A nanobody against a Pseudorhodobacter DUF6455 protein

An arginine on one of the target's helices, with a leucine and a phenylalanine close by, marks the site we are looking at. The target is a DUF6455 domain-containing protein from Pseudorhodobacter, and this sequence may be just one domain of it: MTNTAPCPTTTKLLSELTEKLGLPLPEMVGRGLIPAKVAAQMEQNCSACPNPAKCQSYLAAQSGKLDAPPHFCVNTRLLTFLSKTLPKAP

Our starting binder is a nanobody: EVQLQESGGGLVQAGGSLRLSCAASGSISDSDLLGWYRQAPGKQREVVAVIYFDDFTAYVDSVKGRFTISRDNAKNTVYLQMNSLKPEDTAVYYCNVGSTTGYGYEEWGKGTLVTVSS

Computed backbone of the complex, before any changes:
């Protein structure tokens, strides 16, 4: 039995993508590496994504960690910067 | 539509300092990503520093502690203060602004050359 409320589909996709990039957002925010408002902006961008199914299919095909976000991702510019400038989780 | 013009590049001896400026022709939103990139001869363009909102900055490891990115919203201008310059910093430096969304608008400056002599 879980007490966890269901997550919106785009929030789940963002969590999976950032985990694969080594930038788990809740942990990064908790450690002060990413401000909460930056994480909130990424969630907002994903909620307006025109094709979340493409993201879902892409992530389902990935078997491991990612070095960079996919170019089609609505957060690709921001995640690229964070991937190159912040320490990544193992 | 925003147009960007860099200035402040030039020739400097190792250990010296330069301040690059990037003037924008229009308003820049607080939610826009602003950054400096550089491209050395024969290399791919790489990110140097980014500023998001007025208080989140991040730097590539090779410039941490030496370079500082800042913005002046009243002047629609982004700056890169470069201290303790090394010959390895020689490159064309580009200002970039764009939406946080990968498919939103993005604009690049024409670039300004920085040459650091040994």

Every structure and binding effect here is calculated, and none is measured. Numbering runs sequentially along each chain, without any antibody scheme.

That arginine is the target's R77. At the start, it makes a salt bridge with the binder's E106 and hydrogen bonds with N96 and the neighboring backbone of CDR3, the third binding loop. The target's F81 rests against the binder's L33, Y37, V47 and V50, while CDR2 covers the target's P35, K37 and V38. A script chooses the edits, always applying them to the running best.

We begin in CDR3, with T to N at position 101 and G to D at position 102. Predicted binding is essentially unchanged, so we keep the starting design. Residue 101 loosens its contact with the target's N45, and the aspartate lacks the glycine's backbone hydrogen bond to the target's V74. This stretch seems to have some give.

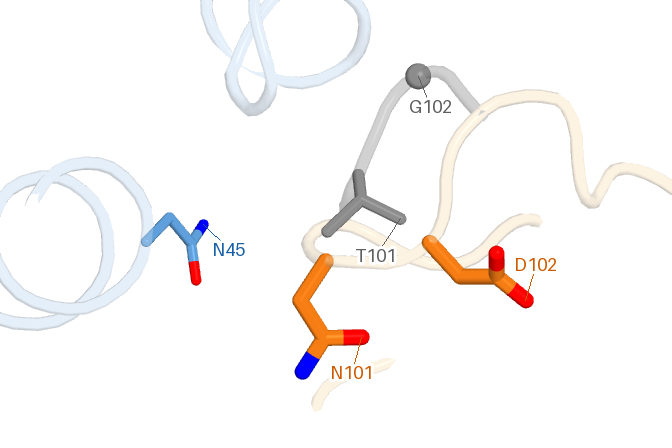
Positions 101 (T to N) and 102 (G to D) near the target's N45, with old side chains gray, new ones orange and target residues blue. In every panel, a dashed line is a polar contact in that particular model; the description keeps to bonds found in a majority of the models.

Round two tries G to A at position 98 and T to V at position 101, both in CDR3. The pair is predicted to be harmless, but is not kept. Alanine trades a backbone hydrogen bond to the target's R77 for packing, and valine only grazes its Q41 and N45. New backbone bonds to N45 may offset packing lost by the binder's L33 and Y37.

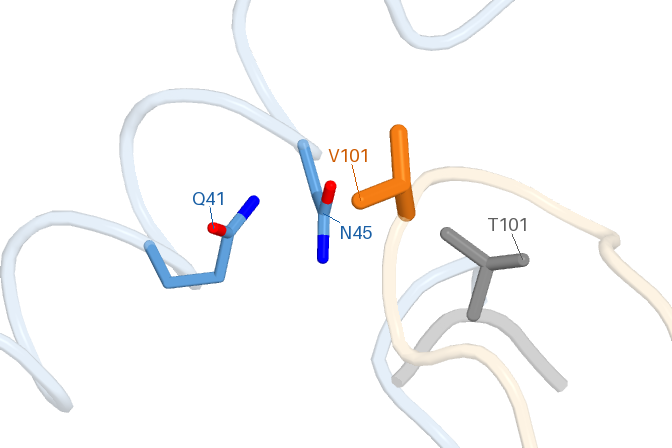
T to V at position 101, beside the target's Q41 and N45.

Next, in CDR2, comes Y to N at position 52, and it is predicted to be harmful. Tyrosine lies against the target's V38 and L78, whereas the asparagine variant has no reliable modelled pose. A small polar amide is probably a poor partner for those hydrophobic side chains.

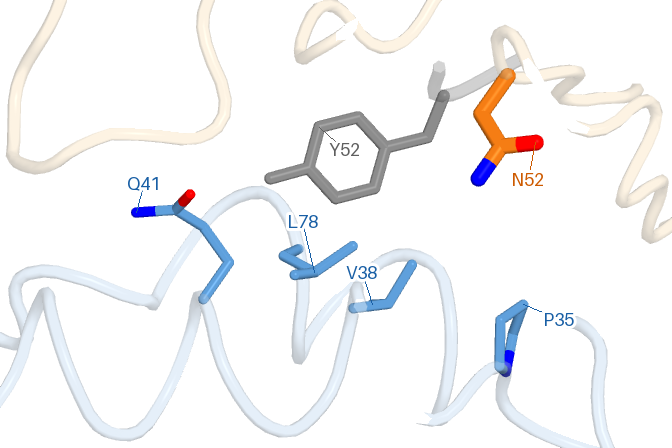
Y to N at position 52, with the target's P35, V38, Q41 and L78.

Round four combines L to Y at position 33, in CDR1, with G to P at position 98. Predicted binding is sharply reduced, and the complex cannot be placed with confidence. The leucine sits against the target's R77, L78 and F81, and the glycine's backbone bonds to R77. Tyrosine may crowd the site, or proline may distort the loop; we cannot separate the two.

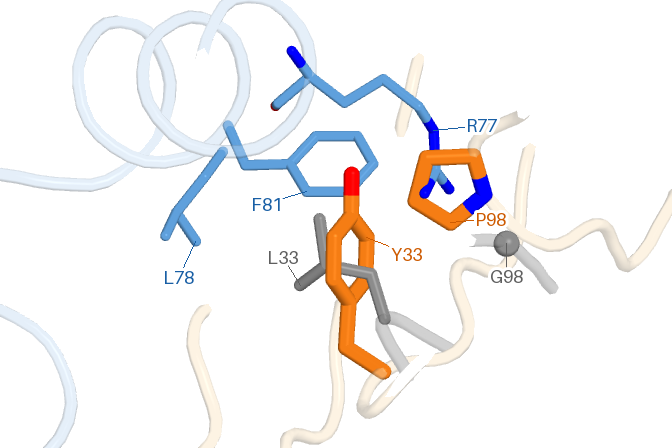
L to Y at position 33 and G to P at position 98, overlaid on the earlier pose with the target's R77, L78 and F81.

Now we take G to A at position 102 alone. It is predicted to be tolerated, with no clear gain, and the starting design stays. The backbone hydrogen bond moves from the target's V74 to N45, and alanine packs against both. Meanwhile the binder's N96 and G98 lose their bonds to R77, so gains and losses may cancel.

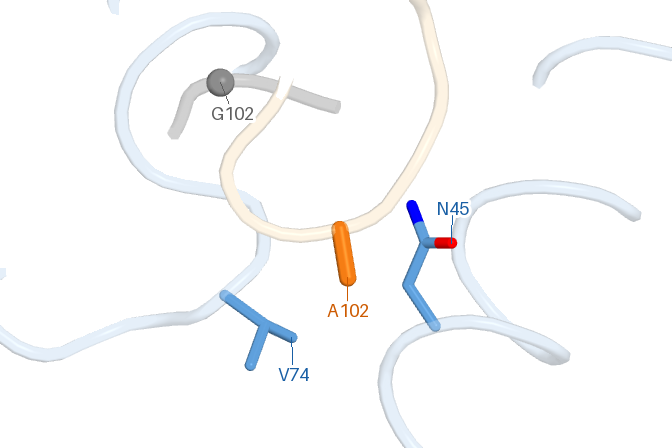
G to A at position 102, by the target's N45 and V74.

Round six brings T to G at position 101 and Y to I at position 103, also in CDR3. This comes out ahead in the prediction and becomes the running best. Where threonine leaned on the target's N45, glycine makes a backbone hydrogen bond with V74. Tyrosine's bond to the target's F72 backbone and its packing on V74 disappear, and isoleucine finds no lasting contact here. Perhaps the loop settles more easily, but neither edit can yet take the credit.

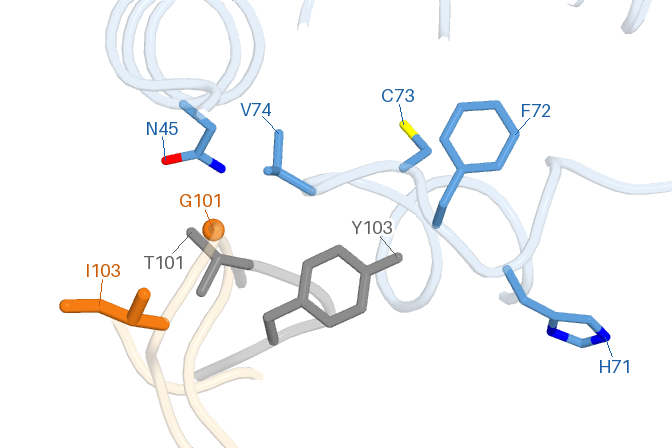
T to G at position 101 and Y to I at position 103, with the target's N45 and H71 through V74.

On that background we try F to I at position 56, in CDR2, and T to I at position 100, in CDR3. The combination is computed to be strongly unfavorable. Phenylalanine covers the target's P35, V38 and L82, while threonine just brushes Q41, N45, V74 and L78. The variant has no dependable pose, leaving us unable to say which edit is responsible.

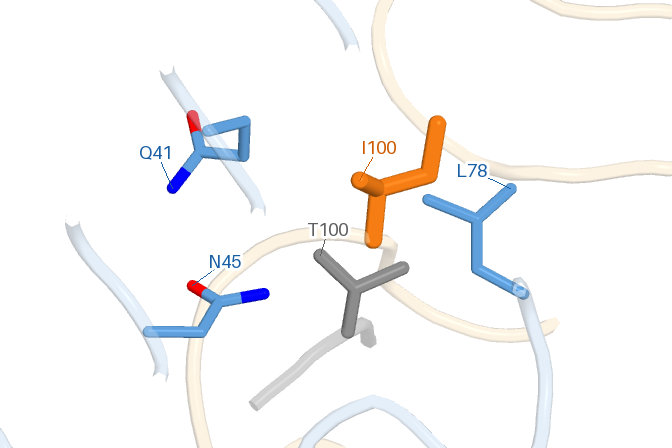
T to I at position 100, near the target's Q41, N45 and L78.

Round eight pairs G to R at position 35, in CDR1, with G to Y at position 101. It comes out far behind in the prediction, again without a trustworthy pose. G35 lies at the edge of the target's F81, and G101 bonds to the V74 backbone. Either glycine may occupy a spot too tight for a large side chain.

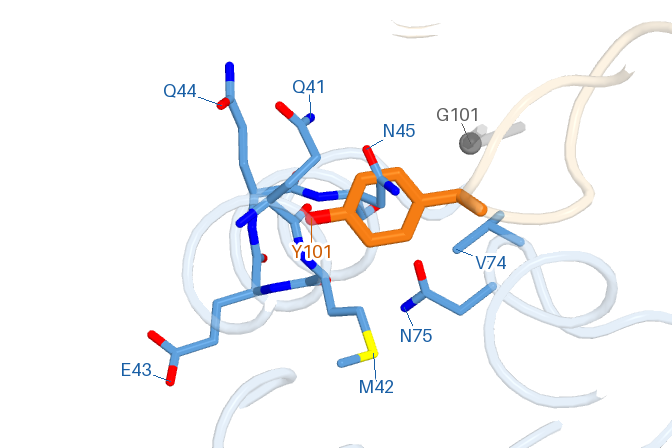
G to Y at position 101, overlaid on the earlier pose with the target's Q41 through N45, V74 and N75.

We return to CDR2 for Y to I at position 52. Predicted binding is improved, and we carry the edit forward. Isoleucine only lightly touches the target's V38, L78 and L82, where tyrosine packed on the first two, and the binder's F56 loses V38. The contacts therefore do not explain the gain. Recalling asparagine, we might infer that this position suits a hydrophobic side chain and needs no ring.

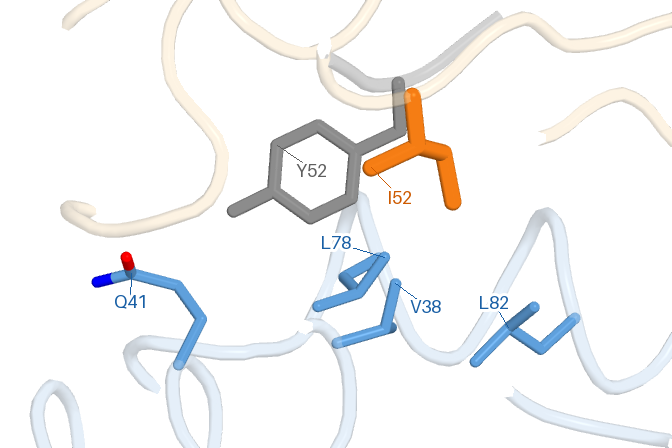
Y to I at position 52, among the target's V38, Q41, L78 and L82.

Round ten makes D to N at position 55, in CDR2, and G to E at position 98. Together they are predicted to be very damaging. Neutralizing the aspartate removes its salt bridge to the target's K37. Glutamate gains one to R77, but the binder's L33 loses its backbone bond there, and Y37 and V47 lose packing on the target's F81 and K84, respectively. The new charge pair may come at the cost of the surrounding fit.

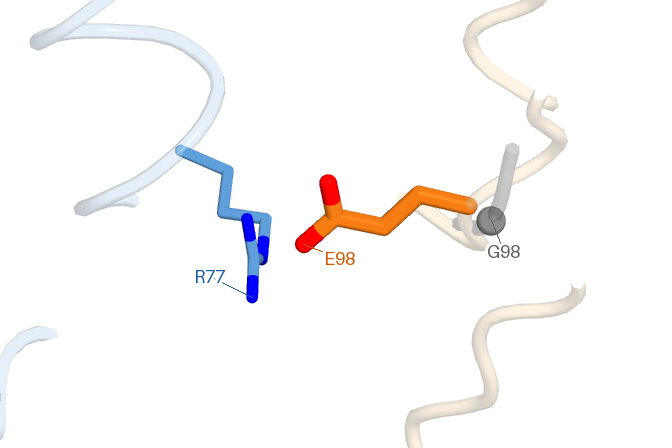
G to E at position 98, next to the target's R77.

Then come two CDR2 edits, F to Y at position 56 and Y to N at position 59. Predicted binding is reduced. The new tyrosine keeps the contact with the target's P35 and adds a hydrogen bond to the backbone of the target's L33. Residue 59 skims the target's T85 both before and after. Nothing in these contacts accounts for the decline.

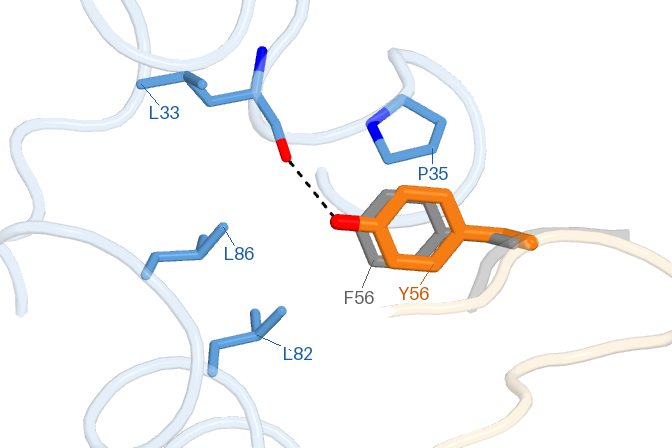
F to Y at position 56, with the target's L33, P35, L82 and L86.

Round twelve restores an original residue, I to Y at position 103, and comes out behind in the prediction. In the running best, isoleucine now rests on the target's F72; tyrosine lies against P50 and V74 instead. The smaller side chain may fit this loop better, which suggests it contributed in round six.

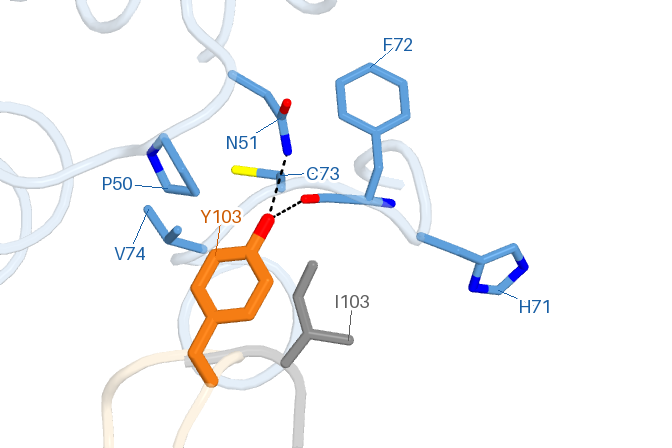
I to Y at position 103, near the target's P50, N51 and H71 through V74.

Next are Y to D at position 59 and G to H at position 102, a pair computed to be unfavorable. Histidine keeps the backbone bond to the target's V74 and adds packing there, and aspartate hardly reaches F81 and T85. The binder's L33 again loses its backbone bond to R77. That may matter, as may the removal of Y59, shared with round eleven.

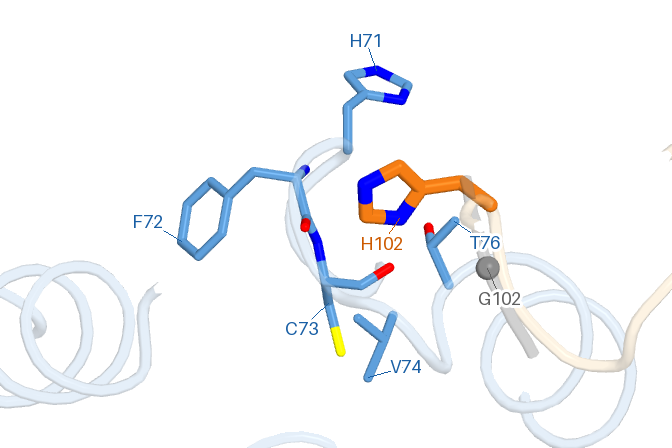
G to H at position 102, beside the target's H71 through V74 and T76.

Round fourteen tests F to I at position 56 by itself, and predicted binding is greatly reduced. Isoleucine touches the target's K37 and V38 as well as the ring's partner, P35. However, the binder's L33 loses packing on R77 and L78, and its F53 leaves V38. The flat ring may help seat the whole interface, and its removal could be enough to explain round seven.

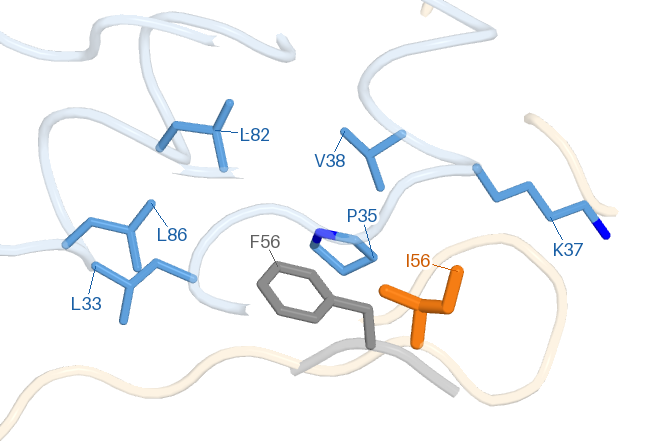
F to I at position 56, with the target's L33, P35, K37, V38, L82 and L86.

Round fifteen joins T to I at position 100 with G to A at position 102. The pair is predicted to be advantageous and gives a new running best. Isoleucine keeps threonine's backbone bond to the target's N45 and its packing on L78, and adds Q41, which the binder's F53 gives up. Alanine swaps the V74 backbone bond for bonding and packing with N45. The extra hydrophobic bulk at 100 may help, but alanine's neutral result came on an earlier design, so the credit stays with the pair.

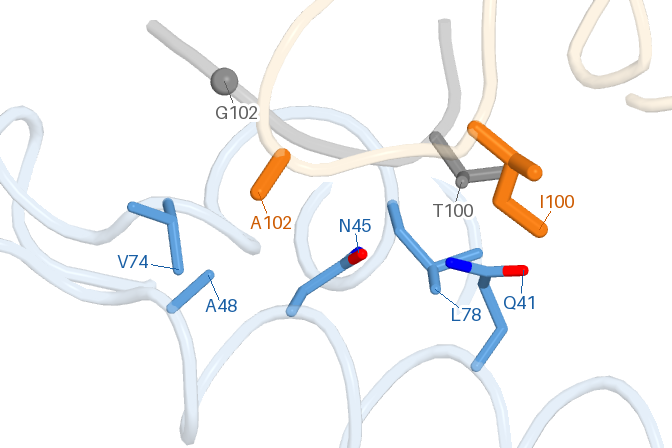
T to I at position 100 and G to A at position 102, with the target's Q41, N45, A48, V74 and L78.

Round sixteen tries A to Q at position 102 and E to W at position 106, in CDR3. This is predicted to be severely harmful. Glutamine loses alanine's hold on the target's N45. Tryptophan still lies against R77 but cannot form a salt bridge, and the binder's L33 loses its backbone bond there too. Both sets of losses could contribute.

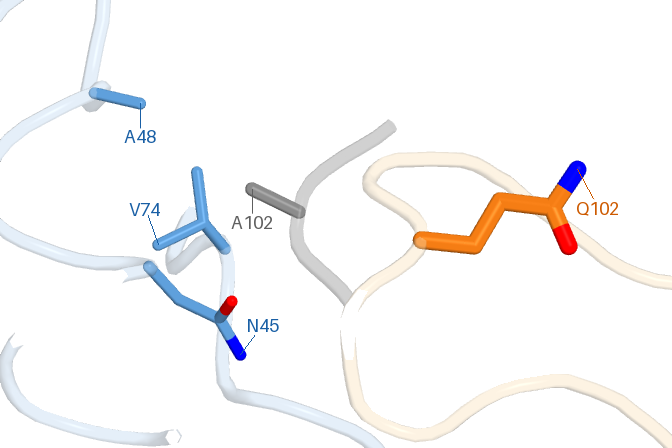
A to Q at position 102, near the target's N45, A48 and V74.

The best design overall is the one from round fifteen, with I52, I100, G101, A102 and I103. It comes out far ahead of the start in the prediction, and its modelled interface is confident. Its sequence is: EVQLQESGGGLVQAGGSLRLSCAASGSISDSDLLGWYRQAPGKQREVVAVIIFDDFTAYVDSVKGRFTISRDNAKNTVYLQMNSLKPEDTAVYYCNVGSIGAIGYEEWGKGTLVTVSS

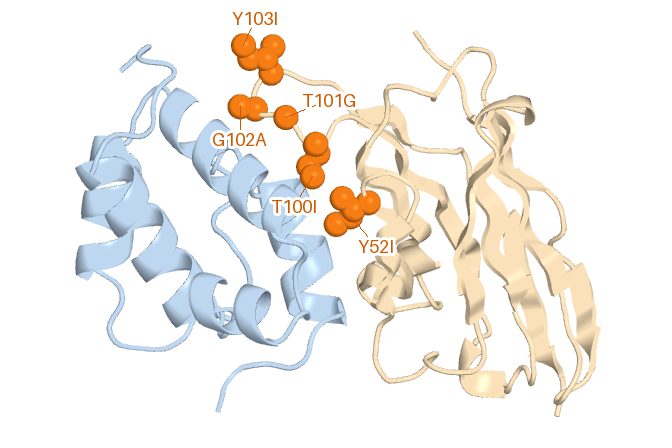
The whole final complex, target in pale blue and binder in pale orange, with side chains changed from the start as orange spheres.

So what does this target want? The predictions favor a hydrophobic seat for its F81, built from the binder's L33, Y37, V47 and V50, and polar partners for its R77: an acid at 106, asparagine at 96, and the backbone at 33 and 99. In CDR2, they favor phenylalanine at 56 over the target's P35 and isoleucine at 52. In CDR3, they favor isoleucines at 100 and 103 flanking a small glycine and alanine, with backbone bonds to the target's N45.

They argue against asparagine at 52, isoleucine at 56 and tyrosine at 103. More tentatively, since these edits come in pairs, avoid large residues at 33, 35, 101 and 102, proline or glutamate at 98, and the loss of D55, Y59 or E106. Above all, the predictions favor preserving the fit around R77 and F81 over adding a contact that disturbs it.